Researcher: A loop tryptophan lies beside a largely nonpolar helix at this site on a LuxR family transcriptional regulator from Cupriavidus.

The target is: MRKFNISVVLADDTPLMLSGLKCALNSISKITILASCETSQELFGTLADIKCDVVVTNYAIRGSESGDGLAYLSRLRRLHPDVKIVVLTSYKQPAIIKSVLALGVSAIVAWHDDAAEVITAILVSSAGGEYVSPQVRTALACFQSDIEQPQQLSPRESEVMRLYISGMTIGEIAALLKKGKQTISCQKMSAMRKLGIKSNADLIRYGLDSSVGQH

The starting 94-residue minibinder is: SNEEENRRLVREVLEILRRGEDVEPALIEIAVLAARNVRSTLGRITLRLMAEEVASGGMSMRQLKYDMRKYAEQAIEDDDVRERLLELISRLPD

How do they meet?

Modeller: The binder's third and fourth helices cover target Trp111, its loop and the stretch from Asp13 to Ala24. All structures and binding effects here are computed predictions, not measurements. Each candidate is compared with its parent, the best design so far.

Researcher: Tell me what L42R+E77G does to affinity.

Modeller: It sharply lowers predicted affinity, leaving no reliable pose. Binder Leu42 lay against target Gly20, Leu21 and Trp111, while binder Glu77 formed a salt bridge with target Lys92. Burying arginine's charge is a plausible cost, though either edit could contribute.

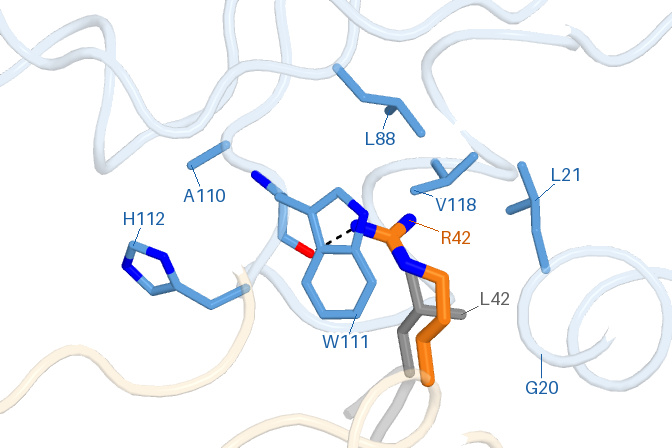
L42R near target Gly20, Leu21 and Trp111, with the old side chain gray, the new orange and target residues blue. Only one of the repeated predictions is pictured each time, with dashes for its possible hydrogen bonds; a bond that most other predictions lack is treated as absent in the text.

Researcher: Should T46F+Q63V bind worse than the parent?

Modeller: Yes, far worse, with no dependable placement predicted. Binder Thr46, on the third helix, touched target Met17, whereas binder Gln63 only grazed target Pro15. Phenylalanine may be too bulky here.

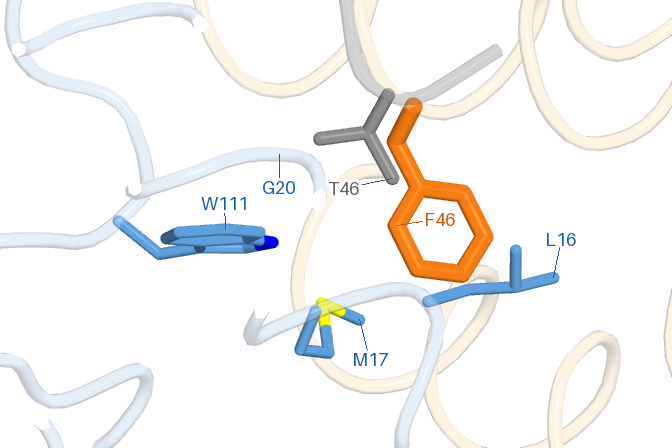
T46F beside target Leu16, Met17 and Gly20.

Researcher: Describe the consequence of Q63A+D67K.

Modeller: Decline, predicted to be large. Binder Asp67, on the fourth helix, contacted target Thr14 and Leu16 and hydrogen-bonded to the latter's backbone. Aspartate suits the start of a target helix, so charge reversal probably matters more than trimming binder Gln63, but the new pose is too uncertain to tell.

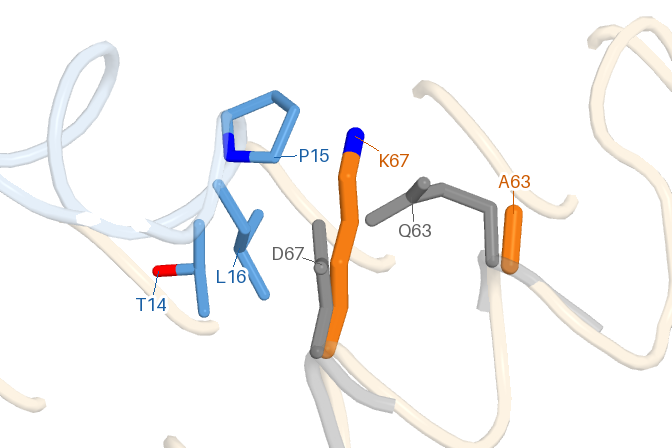
Q63A+D67K overlaid on the parent's pose, near target Thr14, Pro15 and Leu16.

Researcher: Does E24D+Q74N leave affinity intact?

Modeller: Predicted affinity actually increases, and this becomes the parent. Binder Gln74 touched target Met17 and Trp111 and made hydrogen bonds; the shorter Asn74 retains just the Trp111 packing. The salt bridge to target Lys92 also disappears, and binder position 24 makes no lasting contact. The contacts don't explain the gain.

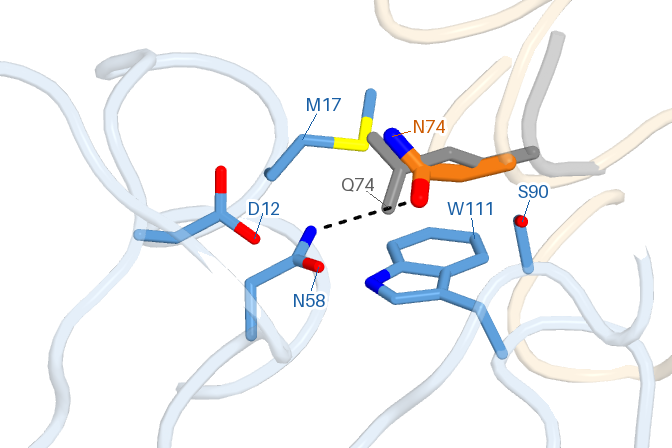
Q74N among target Met17, Asn58 and Trp111.

Researcher: Evaluate T41S+D79E: better, worse or equivalent?

Modeller: A better predicted binder, and both edits carry forward. Binder Thr41 hydrogen-bonded to target Asp114; Ser41 bonds to it through its own backbone and adds a bond to target Ala115's backbone. On the binder's fifth helix, the longer Glu79 reaches target Ser185, Asn200 and Lys188, where Asp79 had no steady partner. Either edit could be responsible.

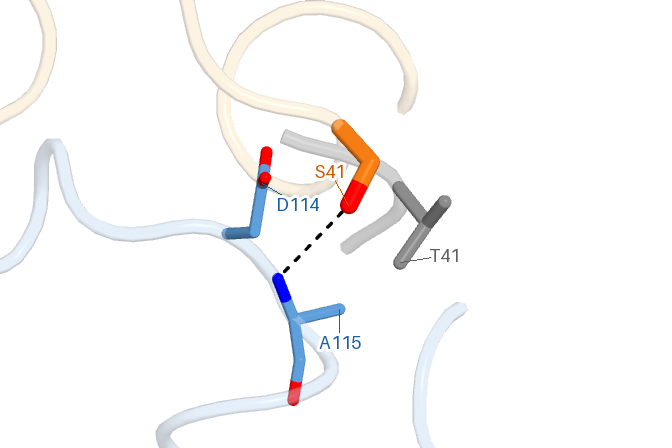
T41S beside target Asp114 and Ala115.

Researcher: Any binding penalty from E53M+K70H?

Modeller: Yes, a predicted penalty. Binder Met53 gains contact with target Leu16. Binder Lys70 touched target Thr14; His70 also reaches target Asp13 and Met17 and bonds to Asp12. Binder Glu79 loses its bond to target Asn200, but the contacts offer no clear explanation.

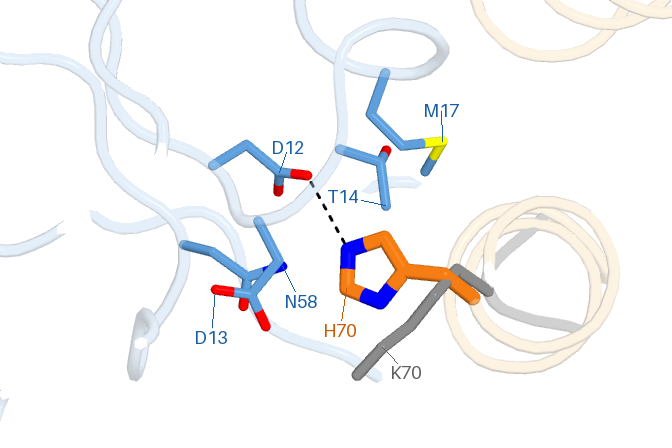
K70H near target Asp12, Asp13, Thr14 and Met17.

Researcher: What does K70N+E83Q do to affinity?

Modeller: Lowers it, by prediction. Binder Asn70 still touches target Thr14, and binder position 83 still skims target Asn200. Binder Glu73 gains a salt bridge to target Lys92, while Glu79 loses its Asn200 bond. Both replacements of Lys70 remove a positive charge near target aspartates, which may matter.

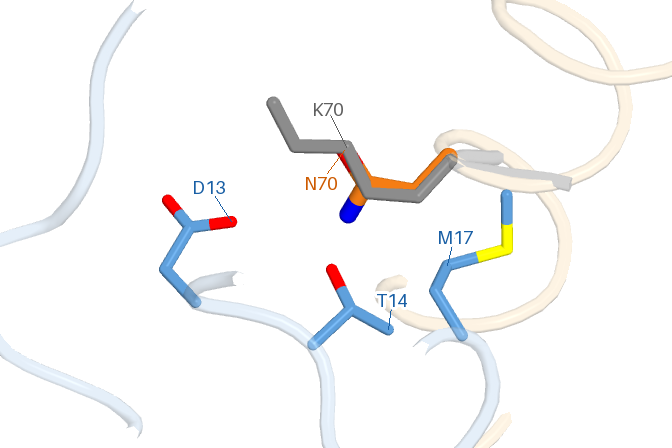
K70N near target Asp13, Thr14 and Met17.

Researcher: Should we expect D67E+E79D to bind worse than the parent?

Modeller: Yes, it is modelled as worse. Binder Glu67 keeps aspartate's contacts with target Thr14 and Leu16 and adds hydrogen bonds. However, shortening binder Glu79 removes its polar contacts, including the salt bridge to target Lys188, and binder Tyr66 loses its bond to target Asp13. Those losses may outweigh the gains.

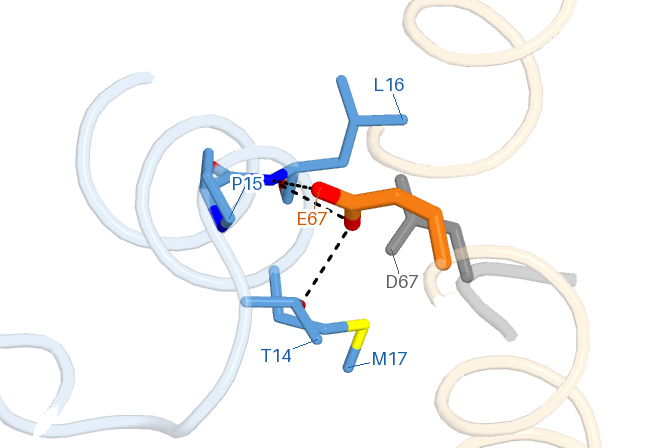
D67E beside target Thr14, Pro15 and Leu16.

Researcher: A verdict on S41R+Y66E?

Modeller: Decline, as computed. Binder Arg41 loses serine's bonds to target Asp114 and Ala115, and binder Glu66 loses tyrosine's bond to target Asp13. Arginine may fit poorly against the loop, and glutamate may be repelled by Asp13.

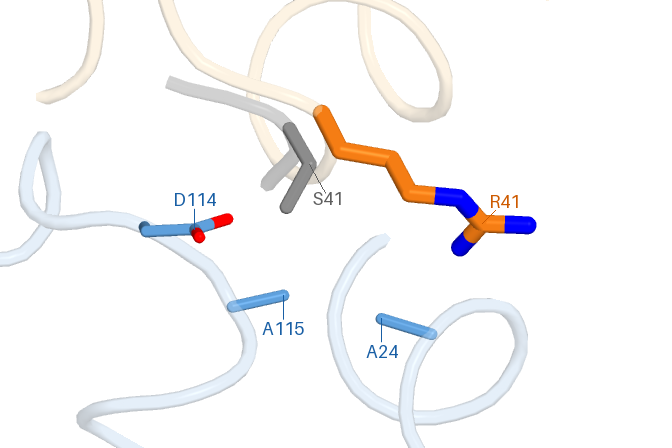
S41R near target Ala24, Asp114 and Ala115.

Researcher: Is affinity preserved with L42S+E53V?

Modeller: No, predicted affinity drops steeply, and no convincing pose emerges. Binder Leu42 nestled against target Leu21, Trp111 and Ala115, whereas binder Glu53 had no stable contact. Small, polar serine probably leaves that hydrophobic patch unfilled.

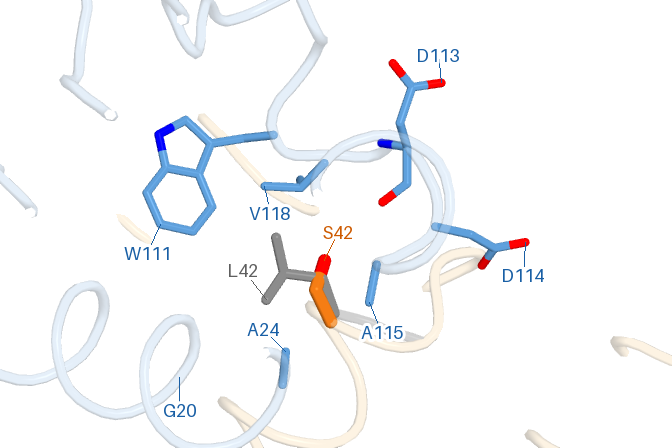
L42S overlaid on the parent's pose, near target Gly20, Trp111 and Ala115.

Researcher: Is Y66W+A75F better, worse or equivalent?

Modeller: Far better in the prediction, and it becomes the parent. On the binder's fourth helix, Ala75 hardly reached the target, whereas Phe75 rests against target Met17 and Trp111. Binder Trp66 trades tyrosine's bond to target Asp13 for packing and a hydrogen bond with Thr14. Both rings plausibly bury more surface, but their contributions can't be separated.

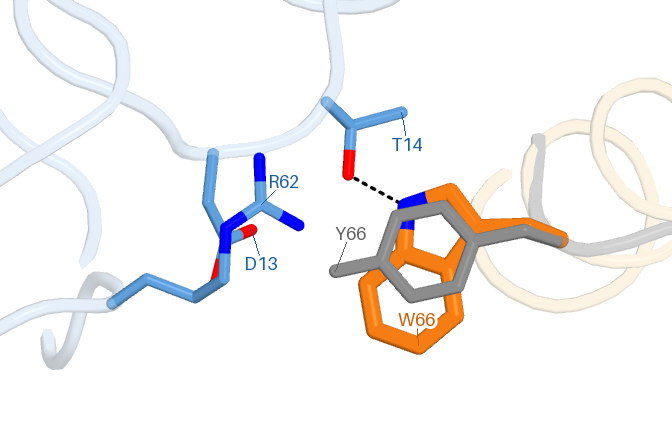
Y66W beside target Asp13, Thr14 and Arg62.

Researcher: Any penalty from I45V+E73Q?

Modeller: None predicted, and no bonus, so the parent stays. Binder Ile45 touched target Cys23 and Ala24; the smaller valine keeps only Cys23. Binder position 73 brushes target Ser90 either way, suggesting its charge matters little.

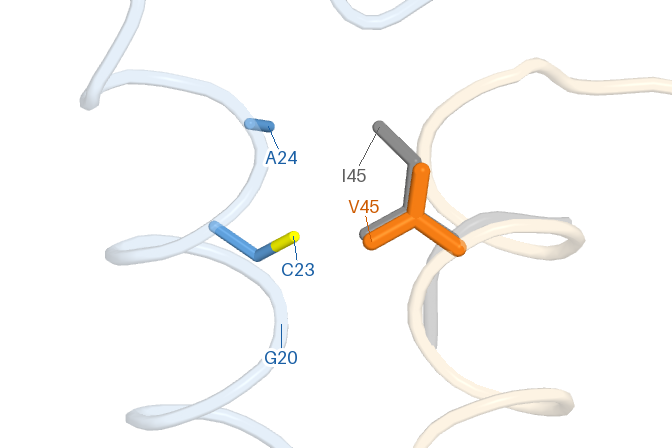
I45V near target Gly20, Cys23 and Ala24, with the parent overlaid on the new pose.

Researcher: Tell me how T46G+F75S affects affinity.

Modeller: It greatly lowers expected affinity. Binder Gly46 loses threonine's contact with target Leu16, and binder Ser75 gives up the ring's packing against target Met17 and Trp111. The bond from binder Trp66 to target Thr14 also goes. Both edits probably leave gaps, and glycine may loosen the helix.

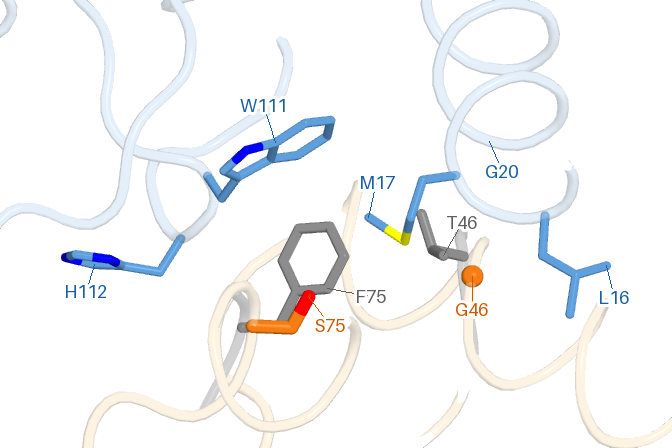
T46G+F75S among target Leu16, Met17 and Trp111.

Researcher: Would L49V+E77K bind worse than the parent?

Modeller: No, about the same by prediction, and neither edit is kept. Binder position 49 shifts from target Ser19 to Leu16. In the binder's loop, Lys77 retains glutamate's contact with target His112 and adds a bond to Gln135. That position seems to accept either charge.

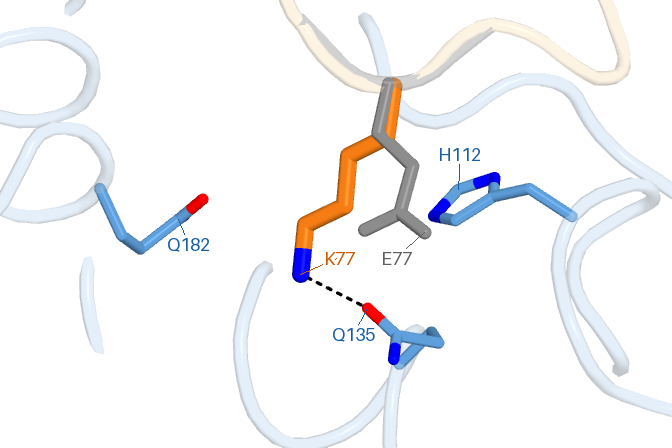
E77K near target His112 and Gln135, with the parent overlaid on the new pose.

Researcher: Sum up L42Y+F75H.

Modeller: Decline, a large predicted one. Binder Tyr42 keeps leucine's contacts and adds target Gly20 and Val118. Binder His75 keeps phenylalanine's partners and bonds to target Trp111's backbone, but binder Ser41 loses its bond to target Ala115. Crowding, or burying polar groups, may cost more than the added contacts return.

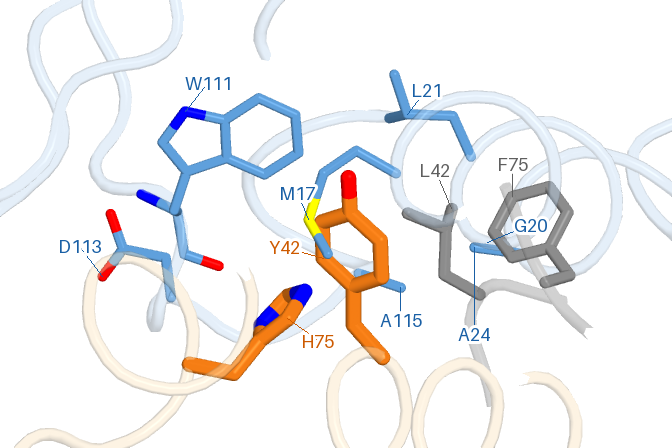
L42Y+F75H among target Met17, Leu21, Trp111 and Ala115.

Researcher: Which design comes out best overall?

Modeller: The one carrying E24D+T41S+Y66W+Q74N+A75F+D79E, predicted to bind far better than the start, with a confidently modelled interface.

Its sequence is: SNEEENRRLVREVLEILRRGEDVDPALIEIAVLAARNVRSSLGRITLRLMAEEVASGGMSMRQLKWDMRKYAENFIEDEDVRERLLELISRLPD

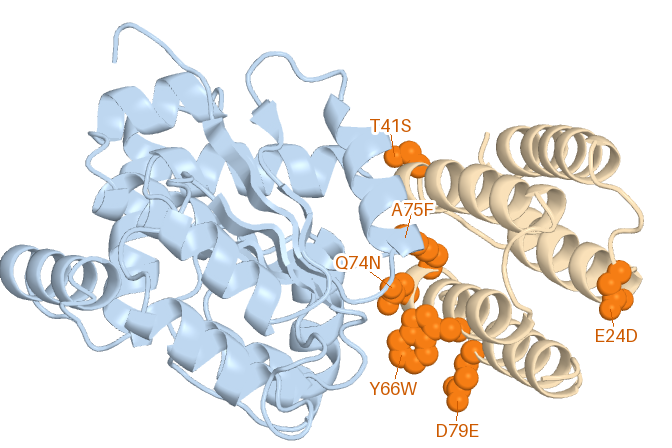
The final complex, with the target pale blue, the binder pale orange and side chains that differ from the start as orange spheres.

Researcher: What does this target want from a binder?

Modeller: The predictions favor hydrophobic side chains around target Trp111: binder Leu42 toward target Leu21 and Ala115, and binder Phe75 toward target Met17. Around target Thr14 and Leu16, they favor aromatic Trp66, acidic Asp67, basic Lys70 and compact Thr46 on the binder. Small, polar binder Ser41 and Asn74 line the target's Trp111 loop. Binder Glu79's contacts don't persist in the final model, so its role is uncertain.

Because edits came in pairs, these individual preferences are inferences. Binder positions 45, 49, 73 and 77 appear tolerant. The predictions argue against polar or charged replacements at 42 and 75, phenylalanine or glycine at 46, arginine at 41, glutamate at 66, a positive charge at 67 and losing the one at 70.